Nanobody substitutions against a RelE/StbE toxin

The target is a bacterial type II toxin-antitoxin system mRNA interferase toxin of the RelE/StbE family.

Target sequence: MIIHVHRRFKKRYVKLSPFLREKIDRVIMLFEQTPFAPSLCNHALVGALKDKRAISVTSDIRIIYEMEGEHAVVLFLDVGRHGQVYK

Starting nanobody binder, numbered sequentially along its chain: QVQLVESGGGLVQAGGSLRLSCAASGRTSSFGPDGWFRQAQGKEREFVATIGPRRGSTYYTNSVKGRFTISRDDATNTVYLQMNSLKPEDTAIYYCAAMEIILDEDDDHKEVIIYWGQGTQVTVSS

Predicted complex (target, then binder):
């Protein structure tokens, strides 16, 4: 799996607390090995985010991503609160 | 290229202790967290513990809190997992992981690279 990071993801990531950034890092480590691990709650999105997917960092914090070739290449698009990243 | 070499696994009786070591070589100055994951037979790989790069903040999965301690020696680039009060449920292949994160605000190229060790077997007999 090759993981790239979109500029929007980076901008939001650096504004999050150190605690949340460390939790995101753990989620990324797990995702790289096991993208469908149950704790990630990985699911496809609909509507304006058609063809994107989400994984859970906390009950409220999500990562939005897209993939090519069955997770051969992944782009992390956005991270943040559920209500913010689904707009 | 980062290489991770794990050691310290083995067979131990329940209630016993083991110390896992993970020596990293080829590591650049771009540091993310280091961590330990495990995979029991027939189960998915699960998170065990991580240690953060800047503050050395530690985090543990609930089932190991109070029993396991992650630490890092920056002088030797070695990460340790001290495992005390071991239970049969802790039986798994333990993998060390190192993350390199290139999240520089001024850098247009952003990648996350995760390096894995080959794993070391920990077996806890009842």
């Amino acid at each position: 799996m090759i993981i790239h990071v979109h500029r929007r993801f980076k901008k939001r990531y650096v504004k999050l607390s150190p605690f949340l950034r460390e939790k995101i890092d753990r989620v990324i480590m797990l995702f790289e090995q096991t993208p469908f691990a149950p704790s990630l709650c990985n699911h496809a999105l609909v509507g304006a985010l058609k063809d994107k997917r989400a994984i859970s960092v906390t009950s409220d914090i999500r990562i939005i991503y897209e993939m090519e070739g069955e997770h051969a290449v992944v782009l992390f698009l956005d991270v943040g609160r559920h209500g913010q990243v689904y707009k | 290229q980062v290489q991770l070499v794990e050691s310290g696994g083995g067979l131990v009786q329940a209630g016993g202790s083991l110390r896992l070591s993970c020596a990293a070589s080829g590591r650049t100055s771009s540091f993310g967290p280091d961590g330990w994951f495990r995979q029991a037979q027939g189960k998915e790989r699960e998170f065990v513990a991580t240690i953060g790069p800047r503050r050395g903040s530690t985090y543990y999965t609930n089932s190991v809190k109070g029993r396991f301690t992650i630490s890092r020696d920056d002088a030797t680039n070695t990460v340790y997992l001290q495992m005390n009060s071991l239970k049969p449920e802790d039986t798994a292949i333990y993998y060390c992981a190192a993350m390199e994160i290139i999240l520089d605000e001024d850098d247009d190229h952003k990648e996350v690279i995760i390096y894995w060790g080959q794993g070391t077997q920990v077996t806890v007999s009842s």

All structures and binding effects here are computed predictions, and none has been measured.

Round 1. Does R55->L in the binder's CDR2 weaken binding? Prediction: Yes, greatly, so the starting design remains the running best. R55 only grazes target P18, yet with leucine the binder can no longer be placed reliably on the target. So faint a contact does not explain the loss.

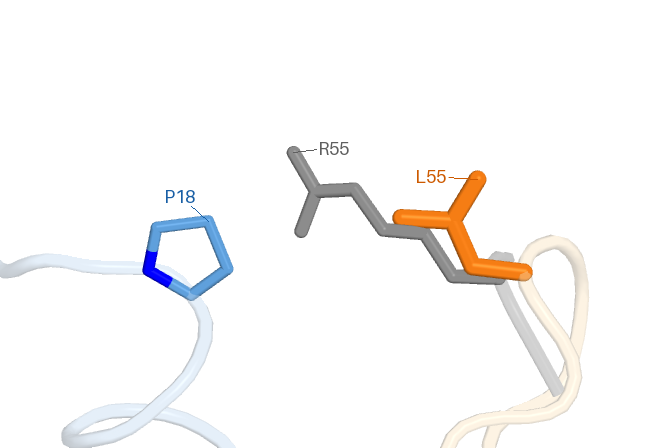
R55->L near target P18, with the variant laid onto the earlier design's pose; in close-ups, old side chains are gray, new ones orange and target residues blue. Throughout, dashed lines are the polar contacts of just the one model drawn; a bond that most other predictions lack is treated as absent in the text.

Round 2. Could P33->L in CDR1 and K110->N in CDR3 give the binder a tighter hold? Prediction: Yes, a much tighter hold, and both enter the running best. P33 rests against target D25, while leucine also reaches E22 and R26 on the same helix. N110 keeps the backbone hydrogen bond to target V5 and removes a positive charge from beside target K10. Elsewhere, binder S57 gains a hydrogen bond to target E22, and binder F37 loses touch with target L30. Broader packing and less repulsion could both contribute.

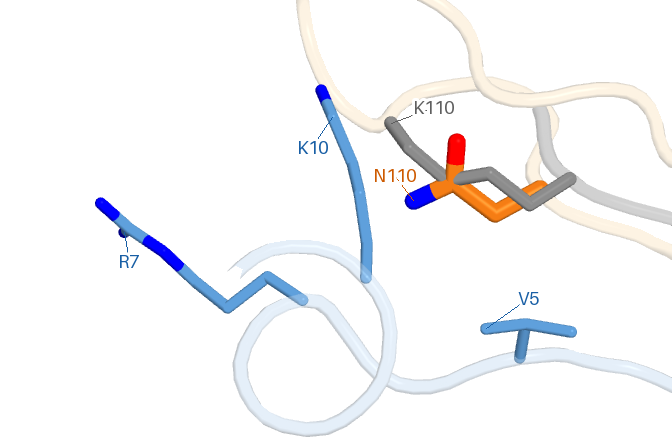
K110->N with target V5, R7 and K10.

Round 3. Is the variant with G56->V and S57->Y in CDR2 expected to keep, gain or lose binding? Prediction: It is likely to lose binding, and neither substitution is kept. G56 brushes target E22, whereas valine makes no lasting contact. Tyrosine lies against E22 but lacks the hydrogen bond that S57 makes, and binder I114 slips off target I28. The cost may come from the missing bond or from losing glycine's flexibility in the loop.

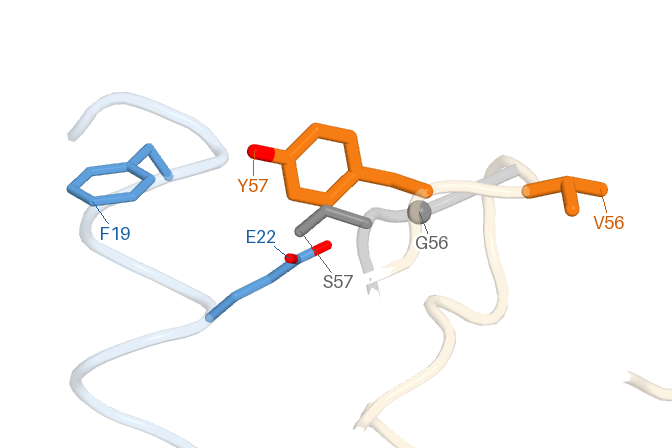
G56->V and S57->Y with target F19 and E22.

Round 4. Do V112->I and I114->Q in CDR3 weaken binding? Prediction: Yes, severely, so the running best stands. I112 retains valine's backbone hydrogen bond and packing with target I3, and extends to V5, I28 and F76. Q114 still meets target M29 and E32 but gives up I28. A polar amide may suit this largely hydrophobic patch poorly, though the pair alone cannot show which substitution is responsible.

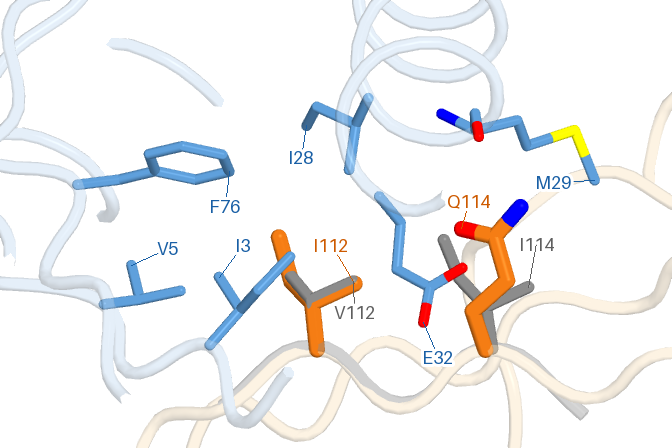
V112->I and I114->Q with target I3, V5, I28, M29, E32 and F76.

Round 5. Could G35->M in CDR1 tighten the hold on the target? Prediction: No, the hold is far looser, and glycine stays. G35 has no stable contact with the target, and the methionine variant yields no dependable bound arrangement. The contacts offer no explanation, but a long side chain may crowd a spot that glycine leaves open.

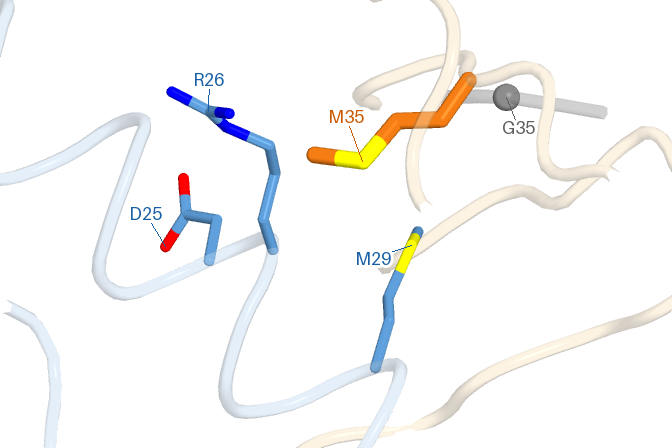
G35->M with target D25, R26 and M29.

Round 6. Should the variant with L103->F and I114->V in CDR3 keep, gain or lose binding? Prediction: It is likely to gain binding, and it becomes the running best. L103 sits against target K10 and Y13. Phenylalanine keeps these and adds V5 and V14, spanning the target's first strand and the neighbouring helix. The shorter V114 lets go of target I28 but stays on M29 and E32. The ring's wider hydrophobic coverage is a plausible source of the gain, though the substitutions are not tested separately here.

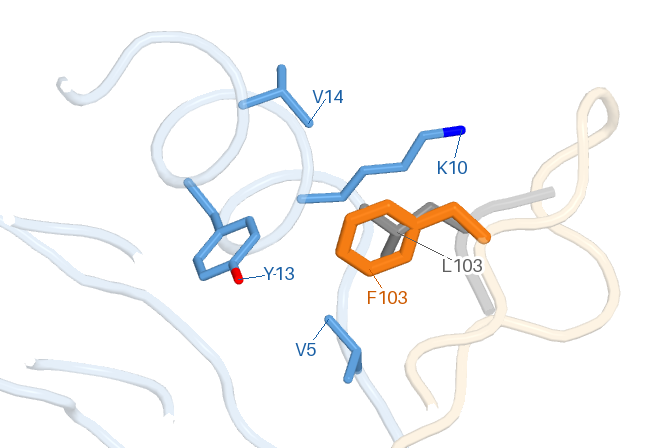
L103->F with target V5, K10, Y13 and V14.

Round 7. Do L33->F in CDR1, with D104->E and V114->A in CDR3, weaken binding? Prediction: Yes, by a wide margin, and all are dropped. In the running best, L33 lies on target E22 and D25, whereas phenylalanine shifts along the helix to D25, R26 and M29. E104 preserves the backbone hydrogen bond to target K10. A114 still touches target M29 and E32, with less nonpolar surface to offer. A poorly fitting ring or an underfilled site could be at fault, but no single cause is isolated.

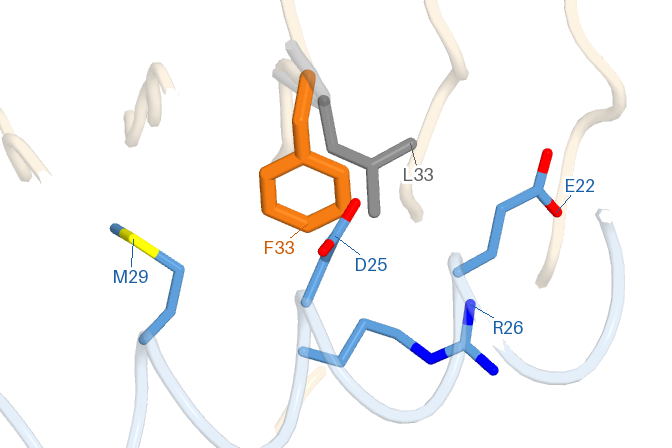
L33->F with target E22, D25, R26 and M29.

Round 8. Could V112->I alone give the binder a tighter hold? Prediction: Yes, a tighter hold, and I112 joins the running best. The backbone hydrogen bond to target I3 persists, while the side chain now reaches beyond I3 to V5, I28 and F76. The extra carbon appears to fill hydrophobic space between the target's strands and helix. This points to I114->Q as the likely problem in round 4, although the surrounding sequence has since changed.

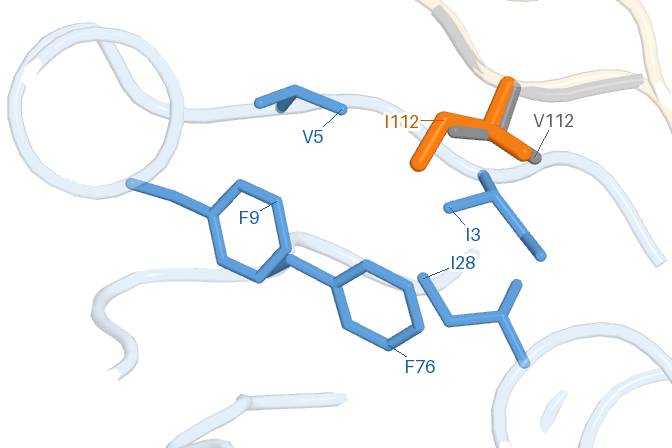
V112->I with target I3, V5, F9, I28 and F76.

Round 9. Is the variant with M99->F and F103->L in CDR3 expected to keep, gain or lose binding? Prediction: It is likely to lose a great deal, and the running best is unchanged. M99 lies across target D25, I28 and M29, and F103 covers V5, K10, Y13 and V14. With both replaced, no trustworthy complex emerges. Earlier designs dock with L103, so suspicion falls on a rigid ring replacing the flexible M99, perhaps compounded by reduced packing at 103.

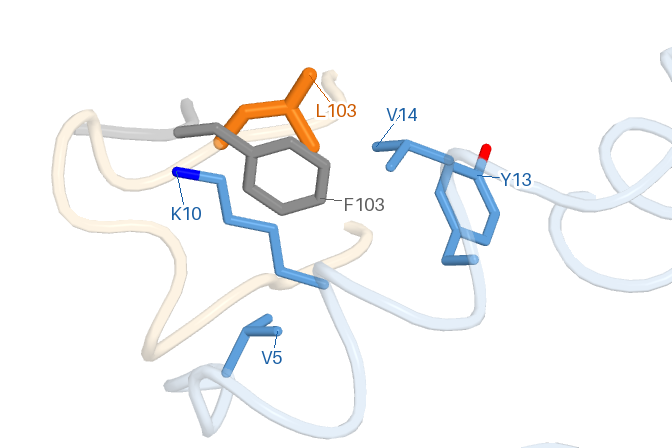
F103->L with target V5, K10, Y13 and V14, the variant laid onto the earlier design's pose.

Round 10. Does F103->E weaken binding? Prediction: Yes, sharply, so phenylalanine stays. Glutamate abandons target V5, Y13 and V14 and hardly reaches K10, despite their opposite charges. Nearby in CDR3, I101 loses target Y13, D104 its backbone hydrogen bond to target K10, and D107 its packing on target R7. New contacts from binder Y59 to target F19 and binder E111 to target I2 do not compensate. A hydrophobic side chain at 103 seems to anchor this whole stretch of loop.

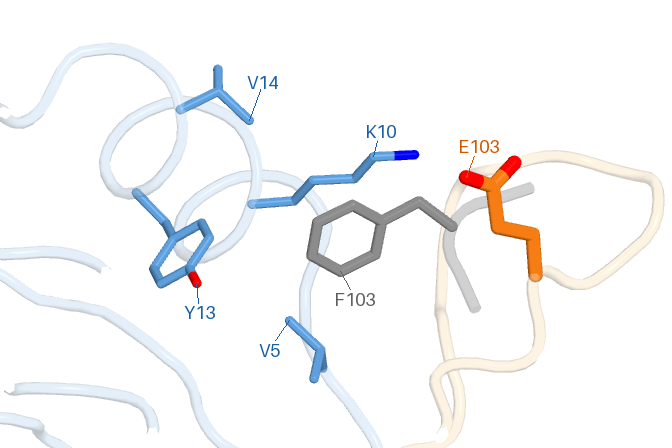
F103->E with target V5, K10, Y13 and V14.

Round 11. Could T50->I in CDR2 tighten the hold? Prediction: No, the hold is looser, and T50 is retained. Threonine both touches target R26 and hydrogen bonds to it. Isoleucine contacts E22 and R26 but has no hydroxyl for that bond, and binder Y59 also comes away from R26. A small polar side chain probably suits this charged surface better.

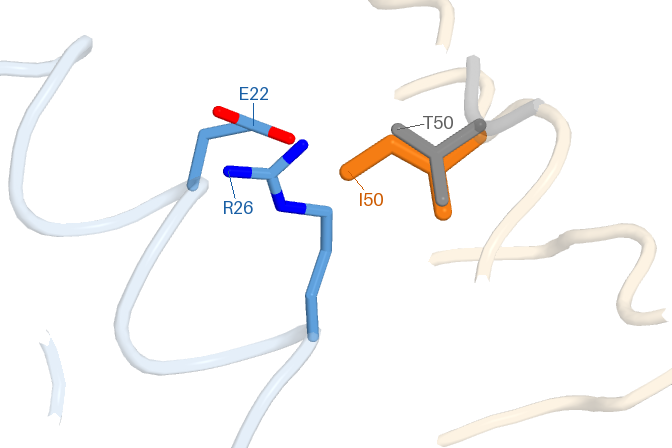
T50->I with target E22 and R26.

Round 12. Should the M99->L variant keep, gain or lose binding? Prediction: It is likely to keep about the same binding, so M99 remains in the running best. Leucine meets target D25, I28 and M29 just as methionine does, and binder L33 picks up target M29. Either medium-sized aliphatic side chain appears to fit this face of the helix.

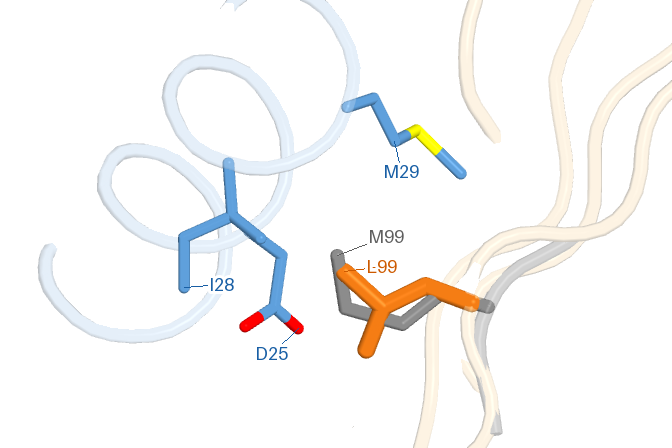
M99->L with target D25, I28 and M29.

Round 13. Does I101->L in CDR3 weaken binding? Prediction: No, binding looks unaffected, and the running best stays as it is. Both isomers rest against target Y13, suggesting that this contact is indifferent to where the side chain branches.

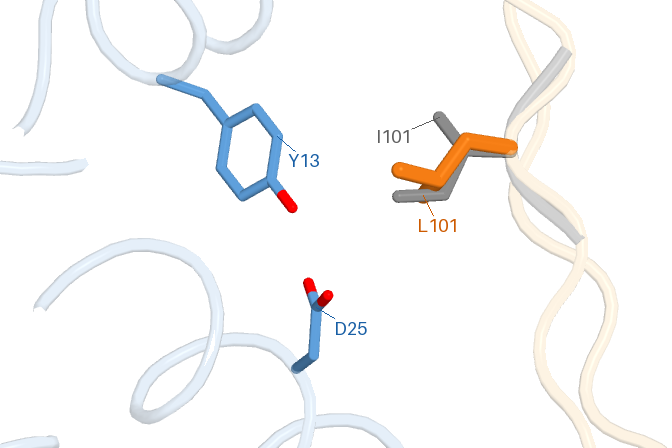
I101->L with target Y13 and D25.

Round 14. Could V114->S give the binder a tighter hold? Prediction: No, a much looser one, and valine stays. Serine trades packing against target M29 and E32 for a hydrogen bond to E32, while binder D107 gains a salt bridge to target R7. These polar gains apparently cannot replace the nonpolar contact. The result agrees with the losses seen in variants carrying Q114 or A114.

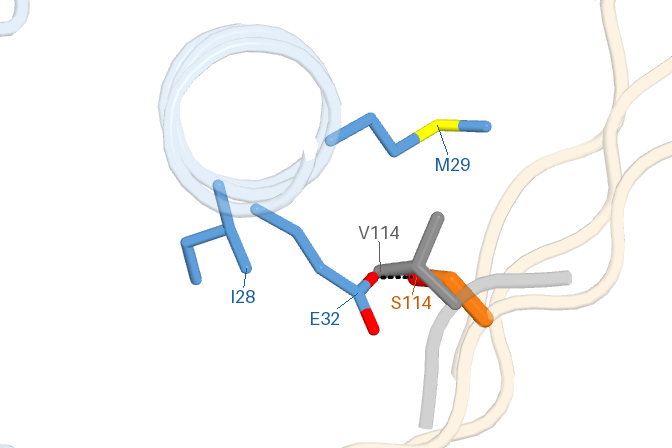
V114->S with target I28, M29 and E32.

Round 15. Is the variant with L33->K in CDR1, plus I101->L and I113->K in CDR3, expected to keep, gain or lose binding? Prediction: It is likely to gain binding, and all three enter the running best. Where L33 only leans on target E22 and D25, lysine forms salt bridges with both. L101 stays on target Y13, and neither residue at 113 makes lasting contact. Binder framework residue E44 gains contact with target A37 and S39, including a hydrogen bond to the S39 backbone. Meanwhile, binder T50 and Y59 lose their packing on target R26, and binder S57 its bond to target E22. Since I101->L alone makes little difference, charge pairing by K33 is the likeliest explanation, though K113 could act indirectly.

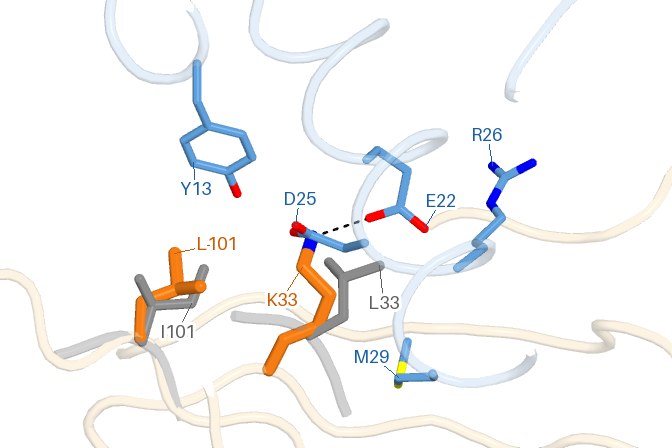
L33->K and I101->L with target Y13, E22, D25, R26 and M29.

Round 16. Do F103->Q, D107->G and V114->F in CDR3 weaken binding? Prediction: Yes, drastically, and none is carried forward. Glutamine leaves the target patch that F103 covers, and glycine forfeits D107's packing on target R7 and salt bridge with target K10. Binder L101, D104 and N110 also lose contacts, with target Y13, K10 and V5 respectively. F114 adds target I3 and I28 to M29 and E32, and binder E111 reaches target I2, yet the variant still suffers. The loop's retreat resembles round 10, so F114 cannot be judged on its own.

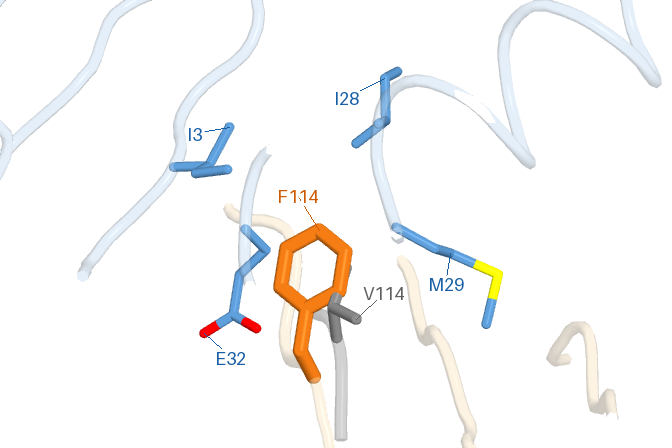
V114->F with target I3, I28, M29 and E32.

The overall best design comes from round 15 and is predicted to bind far better than the start. It carries P33->K, I101->L, L103->F, K110->N, V112->I, I113->K and I114->V.

Final sequence: QVQLVESGGGLVQAGGSLRLSCAASGRTSSFGKDGWFRQAQGKEREFVATIGPRRGSTYYTNSVKGRFTISRDDATNTVYLQMNSLKPEDTAIYYCAAMELIFDEDDDHNEIKVYWGQGTQVTVSS

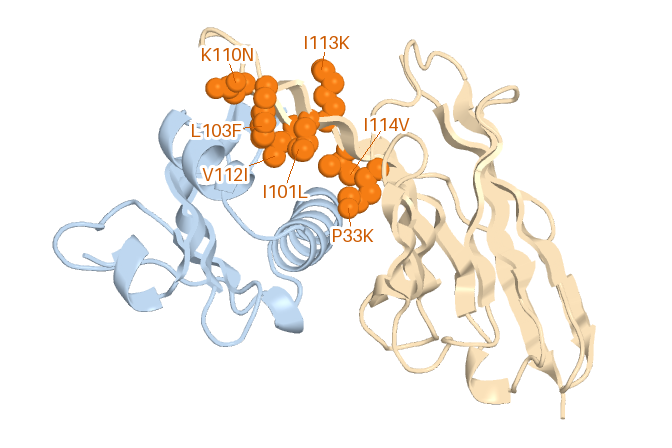
The whole final complex, with the target pale blue, the binder pale orange and side chains that differ from the start as orange spheres.

The predictions favor a binder whose CDR3 pairs with the target's first strand, through backbone hydrogen bonds from 110 to V5 and from 112 to I3, with hydrophobic side chains around that pairing. They favor phenylalanine at binder position 103 over target V5, K10, Y13 and V14, isoleucine at 112 reaching target I28 and F76, and valine at 114 against target M29 and E32. Methionine or leucine serves at 99, and isoleucine or leucine at 101. Binder framework residues F37, F47 and W116 complete the cover of the target helix bearing R26, M29 and E32.

At the charged parts of the target, the predictions favor matching chemistry: lysine at binder 33 facing target E22 and D25, aspartate at 107 and neutral asparagine at 110 near target K10, and threonine at 50 beside target E22 and R26. Of these, only position 50 is tested by a lone substitution.

The predictions argue against polar side chains at binder 103 or 114, methionine in place of G35 and leucine in place of R55. Rings at 33, 57 and 99 and alanine at 114 also deserve caution, though each appears only alongside other substitutions.